# Substitutions in a minibinder against a bacterial cupin

The binder covers a patch of strands and loops on a bacterial cupin domain-containing protein, where charged, polar and hydrophobic side chains lie close together. All structures and binding effects here are computed, and would need experiments to confirm them.

Target sequence: MKIKTLYLKNLKKYKKFLKRDVDAIRYSSGIVVLKKGESVGEHKTEGVEEIVVVLEGEATVVIEGKKYKRLKAPSVAYIPPNVVHNVVNNSSKILKYIYITTKV

Starting binder, 73 residues: MYKYSEAQKEMAKELLKDYAKERGKSVELSDLDPAGLKRLMSIVAAMIGQGLDPKKVKKEFFEAVDEYLASNQ

Here is the predicted structure of the unmutated complex.
Amino acid sequence: MKIKTLYLKNLKKYKKFLKRDVDAIRYSSGIVVLKKGESVGEHKTEGVEEIVVVLEGEATVVIEGKKYKRLKAPSVAYIPPNVVHNVVNNSSKILKYIYITTKV
Amino acid sequence: MYKYSEAQKEMAKELLKDYAKERGKSVELSDLDPAGLKRLMSIVAAMIGQGLDPKKVKKEFFEAVDEYLASNQ
């Protein structure tokens, strides 16, 4: 495994950063960019736990289709294993966030 | 309710192109009913939002397309 760096200042779209078992032992990570009204899509933390780091804009984390957490930059959220969730940009600004997942 | 992101749409389109090459059937996102579209996009969302293994995503995506086509013929 080698040291990897990624400068995020001018990033305009999704970019994978760490592939588990290739770049890192337990971590997977990437940068998500969402325009107004976009979402990453509903999915579940299967076999992983997740950190979401909001770098720019405001994320709405929708939990199991009914709970909402609003995260303005700069902020961080933890999502435990086996949670169905979505990350949505309900604001007028570009949303940039990092996801980091680790095997559990 | 929510718009699918550009990344999600692009990955789904790439997977549908791979499906056509490997299974010989063309499917467009615009041809899917809302339930089928939601299912395929949820599978792609795990790769984008959590970095799920591309091989696992491809397998699940292809199975979902197979099931969609079988249900709509």
């Amino acid at each position: 495994m080698k040291i990897k760096t990624l400068y995020l200042k001018n990033l305009k779209k999704y970019k994978k950063f760490l592939k588990r078992d290739v770049d890192a032992i337990r971590y997977s990570s990437g940068i998500v960019v969402l325009k107004k009204g976009e979402s990453v899509g509903e999915h579940k933390t299967e076999g992983v736990e997740e950190i979401v780091v909001v770098l720019e804009g405001e994320a709405t984390v929708v939990i199991e289709g009914k709970k909402y957490k609003r995260l303005k930059a700069p902020s961080v959220a933890y999502i435990p294993p086996n949670v169905v969730h979505n990350v949505v940009n309900n604001s007028s600004k570009i949303l940039k966030y990092i996801y980091i997942t680790t095997k559990v | 309710m929510y718009k699918y992101s550009e990344a999600q749409k692009e990955m789904a389109k790439e997977l549908l192109k791979d499906y056509a090459k490997e299974r010989g059937k063309s499917v467009e996102l615009s041809d899917l009913d809302p339930a089928g579209l939601k299912r395929l996009m949820s599978i792609v969302a795990a790769m984008i939002g959590q970095g799920l293994d591309p091989k696992k995503v491809k397998k699940e995506f292809f199975e979902a397309v197979d099931e969609y086509l079988a249900s709509n013929q």

Each step is compared with the parent, the best design so far. The first parent has no reliable modelled pose, so its contacts are unknown.

## Ser5Asp

Ser5 lies in the binder's opening loop. What does Ser5Asp do to predicted affinity?

It lowers it. The substitution adds a negative charge, but neither version docks reliably, so no contact explains the drop.

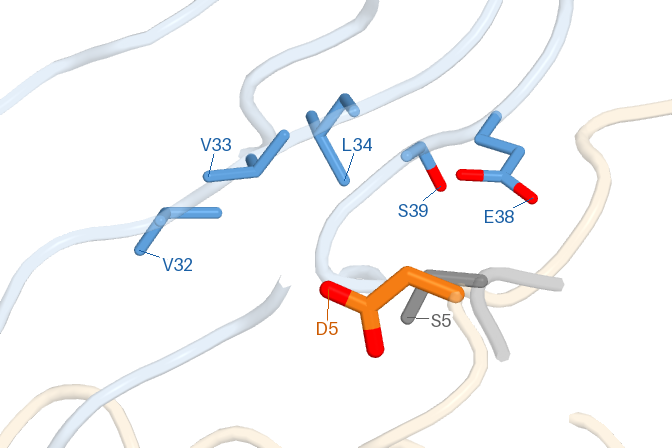
Ser5Asp with target Leu34, Glu38 and Ser39; close-ups show the old side chain in gray, the new in orange and target residues in blue. These views use one predicted model apiece and draw its polar contacts as dashes; the text goes by what most predictions agree on, which may be fewer bonds.

## Tyr2Phe+Tyr4Trp

In the same loop, one tyrosine loses its hydroxyl and the other becomes a larger aromatic. Does Tyr2Phe+Tyr4Trp make the binder less effective?

Yes, predicted binding is weaker. The pose remains uncertain, and neither substitution can be singled out.

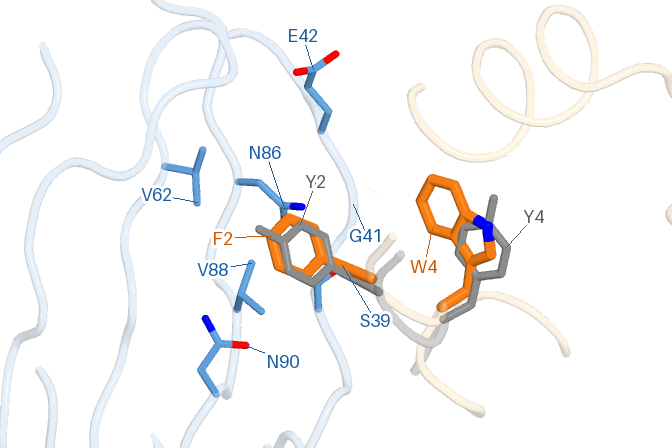
Tyr2Phe+Tyr4Trp with target Ser39, Asn86 and Val88.

## Ala45Asp+Ile48Tyr

These substitutions put an acid and an aromatic ring on the binder's helix 2. Should Ala45Asp+Ile48Tyr be avoided?

Yes, modelled binding drops. Charge or bulk could be responsible, but there is no dependable pose to consult.

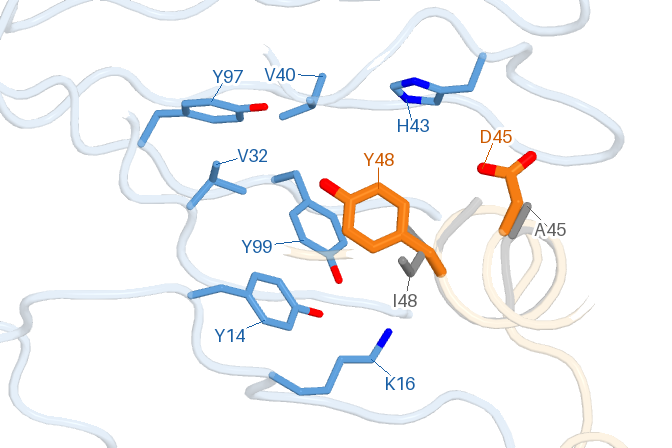
Ala45Asp+Ile48Tyr with target Tyr14, Val40 and His43, the old binder laid onto the new pose.

## Ala45Met+Ile48Leu

Here the same two positions stay hydrophobic. Is Ala45Met+Ile48Leu affinity-enhancing, affinity-reducing or neutral?

It is predicted to reduce affinity, again without a settled pose. Staying hydrophobic is apparently not enough for this pair.

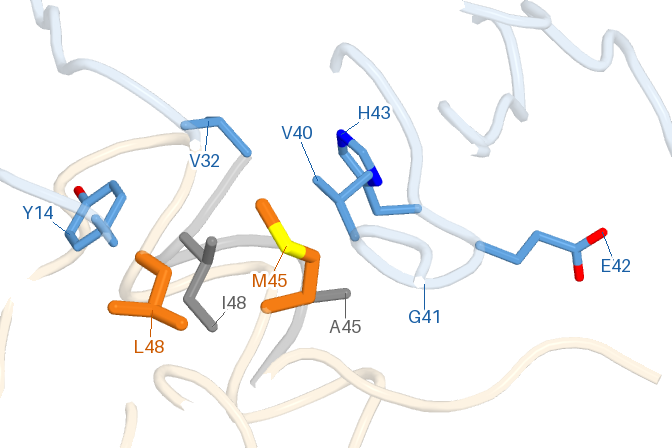
Ala45Met+Ile48Leu with target Tyr14, Val40 and Gly41.

## Gln50Thr

Gln50 is a long, flexible polar residue on helix 2. Does Gln50Thr enhance binding?

Yes, predicted binding improves, and the binder now has a credible pose. Thr50 rests against target His43 and Thr101 and makes a backbone hydrogen bond to Thr101. Its short, branched side chain probably fits here better than glutamine. This variant becomes the parent.

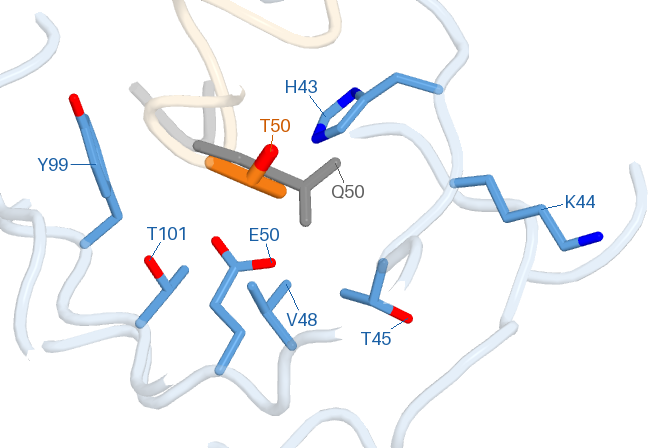
Gln50Thr with target His43 and Thr101.

## Gly49Pro

Gly49, on helix 2, grazes target Val40, His43, Glu50 and Tyr99. Which binds more tightly, Gly49Pro or the parent?

The parent, by a wide predicted margin. The variant has no reliable pose. Proline adds bulk and lacks the backbone NH that a helix uses, so it may crowd the site or distort the helix.

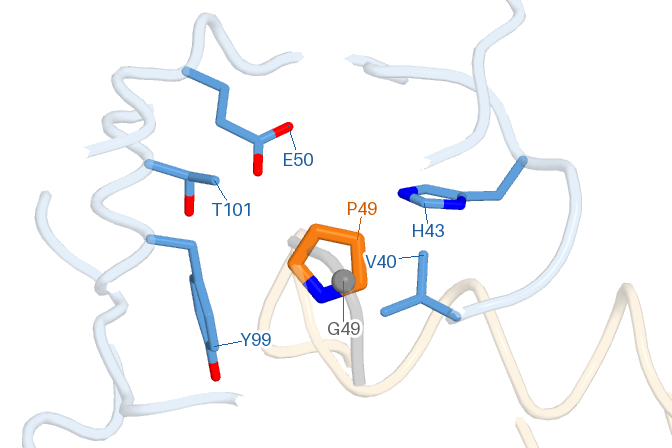
Gly49Pro with target Val40, His43, Glu50 and Tyr99.

## Thr50Phe

Binder Thr50 contacts target His43 and hydrogen-bonds to Thr101. What does Thr50Phe do to affinity?

It lowers predicted affinity sharply, and docking becomes uncertain. Both glutamine and phenylalanine fare worse than threonine, which suggests limited room.

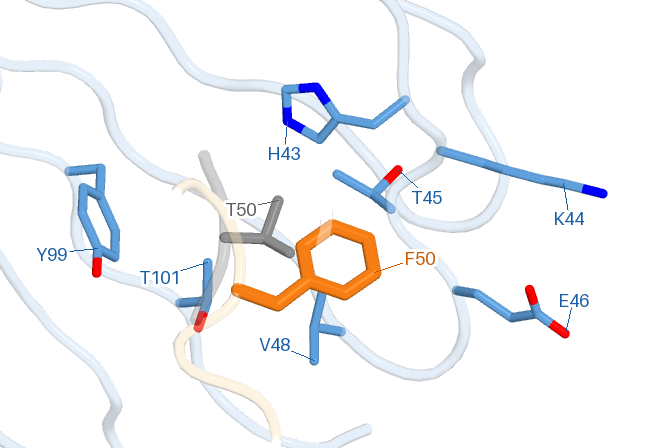
Thr50Phe with target His43 and Thr101.

## Ala45Glu

The methyl group of binder Ala45 sits against target Gly41. Does Ala45Glu make the binder less effective?

Yes, far less in the prediction, with no dependable pose. A glycine lets a partner approach the target's backbone closely, probably leaving little space for a long, charged side chain. The earlier pairs containing Asp45 and Met45 are consistent with a size limit.

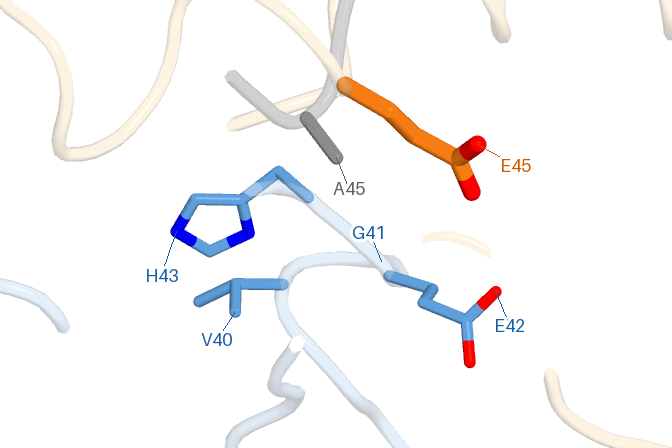
Ala45Glu with target Val40, Gly41 and Glu42.

## Tyr4Lys+Lys56Ala

Binder Tyr4 brushes target Glu38, while Lys56, on helix 3, forms a salt bridge with target Glu46. Should Tyr4Lys+Lys56Ala be avoided?

Yes, computed binding falls steeply and the pose becomes unreliable. Alanine cannot keep the salt bridge, a plausible cause, although Tyr4Lys may also contribute.

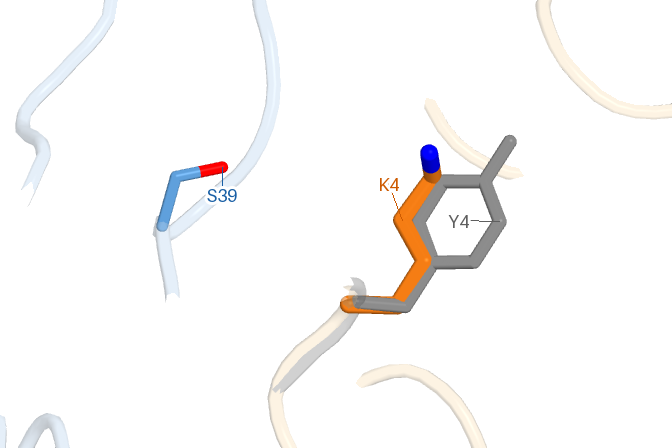
Tyr4Lys with target Ser39.

## Ala7Val+Gly51Ser

Ala7, on helix 1, leans on target Tyr14. Gly51, in the loop after helix 2, makes a backbone hydrogen bond to target Ser28. Is Ala7Val+Gly51Ser affinity-enhancing, affinity-reducing or neutral?

It is strongly affinity-reducing in the model, leaving no clear pose. Valine may crowd Tyr14, or serine may strain a turn suited to glycine; this step cannot separate the two.

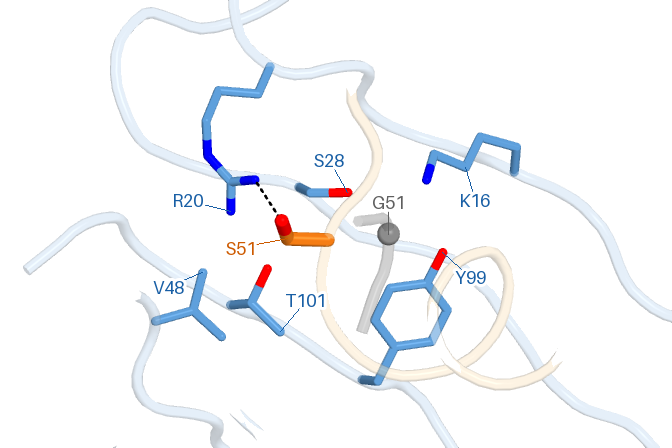
Gly51Ser with target Ser28, Tyr99 and Thr101.

## Ala45Asn+Thr50Gly

Binder Ala45 meets target Gly41, and Thr50 meets His43 and Thr101. Does Ala45Asn+Thr50Gly enhance binding?

No, predicted binding is greatly diminished, and the placement is uncertain. Asparagine may be too large at one site, while glycine removes side-chain packing at the other. Either could account for the loss.

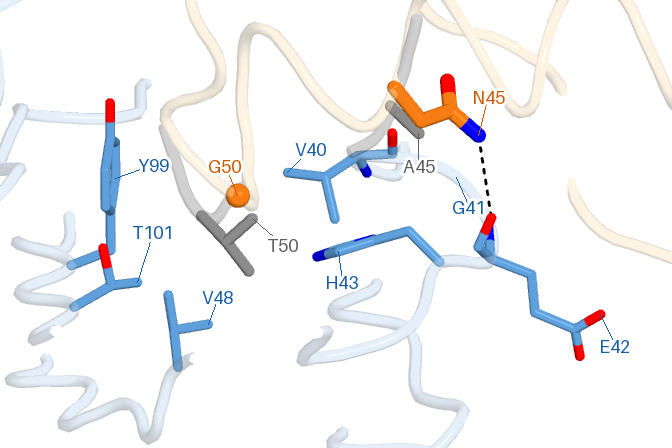
Ala45Asn+Thr50Gly with target Gly41, His43 and Thr101.

## Tyr2Val

Tyr2, in the binder's opening loop, lies against target Ser39 and Val88. Which binds more tightly, Tyr2Val or the parent?

The parent is expected to, and the variant lacks a firm pose. Valine probably cannot reach across the same surface. Phenylalanine appeared here only in a losing pair, so the hydroxyl's role remains open.

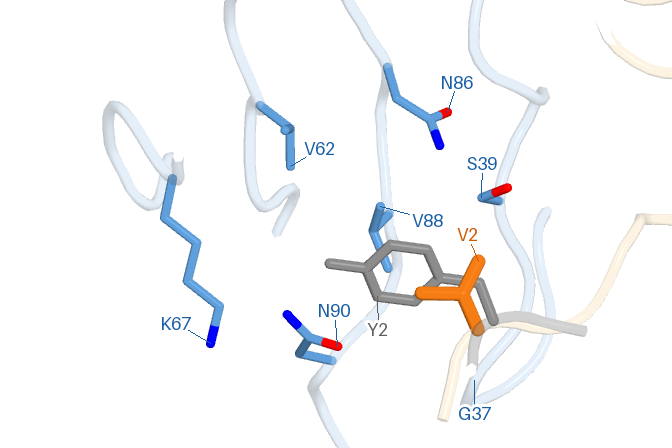
Tyr2Val with target Ser39 and Val88.

## Leu52Tyr

Leu52, in the loop between helices 2 and 3, only skims target Glu46. What does Leu52Tyr do to affinity?

Nothing meaningful; predicted affinity holds steady. Tyrosine makes the same glancing contact, suggesting a position at the interface's edge. The parent keeps leucine.

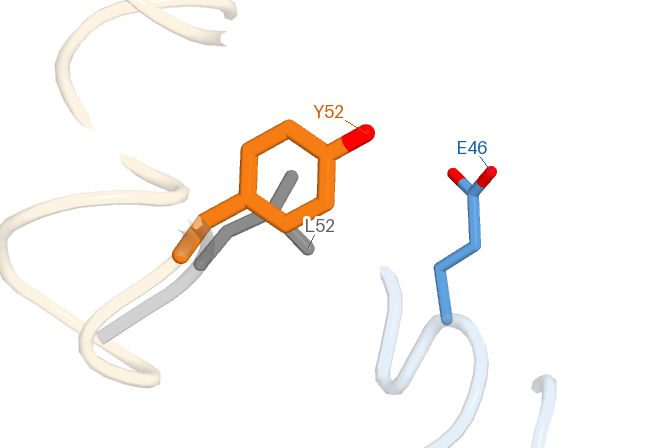
Leu52Tyr with target Glu46.

## Lys13Ala+Ser42Asn

Binder Lys13, on helix 1, has no persistent target contact. Ser42, on helix 2, hydrogen-bonds to the backbone of target Glu42. Does Lys13Ala+Ser42Asn make the binder less effective?

No, it is predicted to be more effective. Ala13 also lacks a steady contact, Asn42 merely brushes Glu42, and the bond from binder Gly51 to target Ser28 disappears. These contacts do not explain the gain, and neither substitution can be credited alone. Both pass into the new parent.

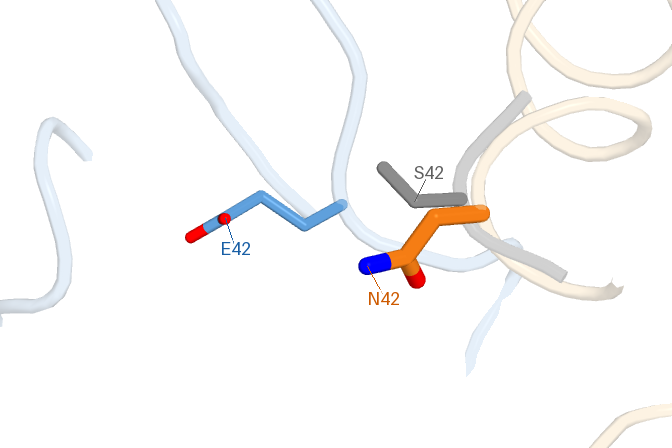
Ser42Asn with target Glu42.

## Met47Glu

Met47, on helix 2, makes faint contact with target Tyr14, Lys16 and Tyr99. Should Met47Glu be avoided?

No, it greatly boosts predicted binding. Glu47 lies along target Lys16 and forms a salt bridge with it, and binder Pro54 gains packing against target Lys19. Replacing a loosely engaged hydrophobic residue with a complementary charge likely explains much of the gain. This variant becomes the parent.

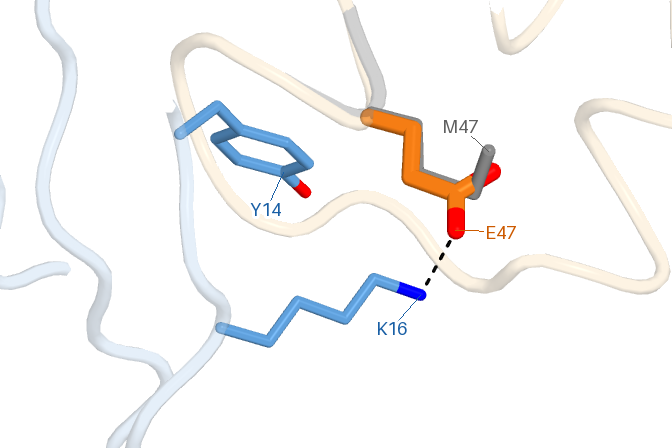
Met47Glu with target Tyr14 and Lys16.

## Glu47Tyr+Gly49Leu

Binder Glu47 pairs with target Lys16, and Gly49 lightly touches target Val40, His43, Glu50 and Tyr99. Is Glu47Tyr+Gly49Leu affinity-enhancing, affinity-reducing or neutral?

It is predicted to reduce affinity severely, and no reliable pose remains. Tyrosine cannot form the salt bridge, and leucine, like proline, may overfill glycine's place. Their separate effects are unknown.

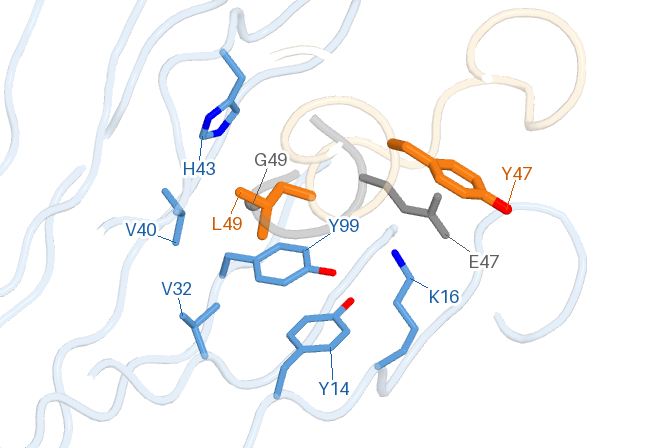
Glu47Tyr+Gly49Leu with target Lys16, Val40, His43 and Tyr99.

## The resulting design

The best design carries Lys13Ala+Ser42Asn+Met47Glu+Gln50Thr. It is predicted to bind far better than the starting binder, with a confidently modelled interface.

Final binder: MYKYSEAQKEMAAELLKDYAKERGKSVELSDLDPAGLKRLMNIVAAEIGTGLDPKKVKKEFFEAVDEYLASNQ

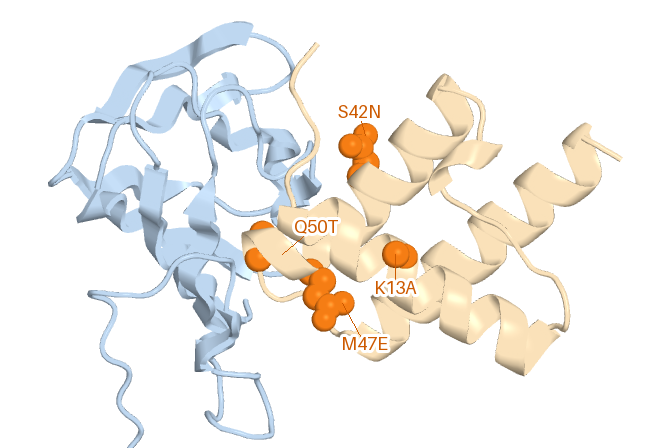
The final complex, with the target in pale blue, the binder in pale orange and side chains that differ from the start as orange spheres.

## What this target wants

The predictions favor a closely fitted helix 2. The clearest gains come from an acid at binder position 47, facing target Lys16, and a compact threonine at 50, against target His43 and Thr101. Small residues are favored at 45, over target Gly41, and at 49.

Tyr2 appears to supply useful reach to target Ser39 and Val88. Other modelled supports are binder Ala7 on target Tyr14, Ile48 on Tyr14 and Val40, and the Lys56 salt bridge to Glu46, though these were changed only in pairs. Never varied, binder Lys3 hydrogen-bonds through its backbone to target Gly37 and Ser39, and Gln8 bonds to the backbone of Val40. Position 52 accepts leucine or tyrosine.

The predictions argue against bulk at 45, 49 or 50, proline at 49, valine at 2 and aspartate at 5, and, less directly, against giving up either salt bridge.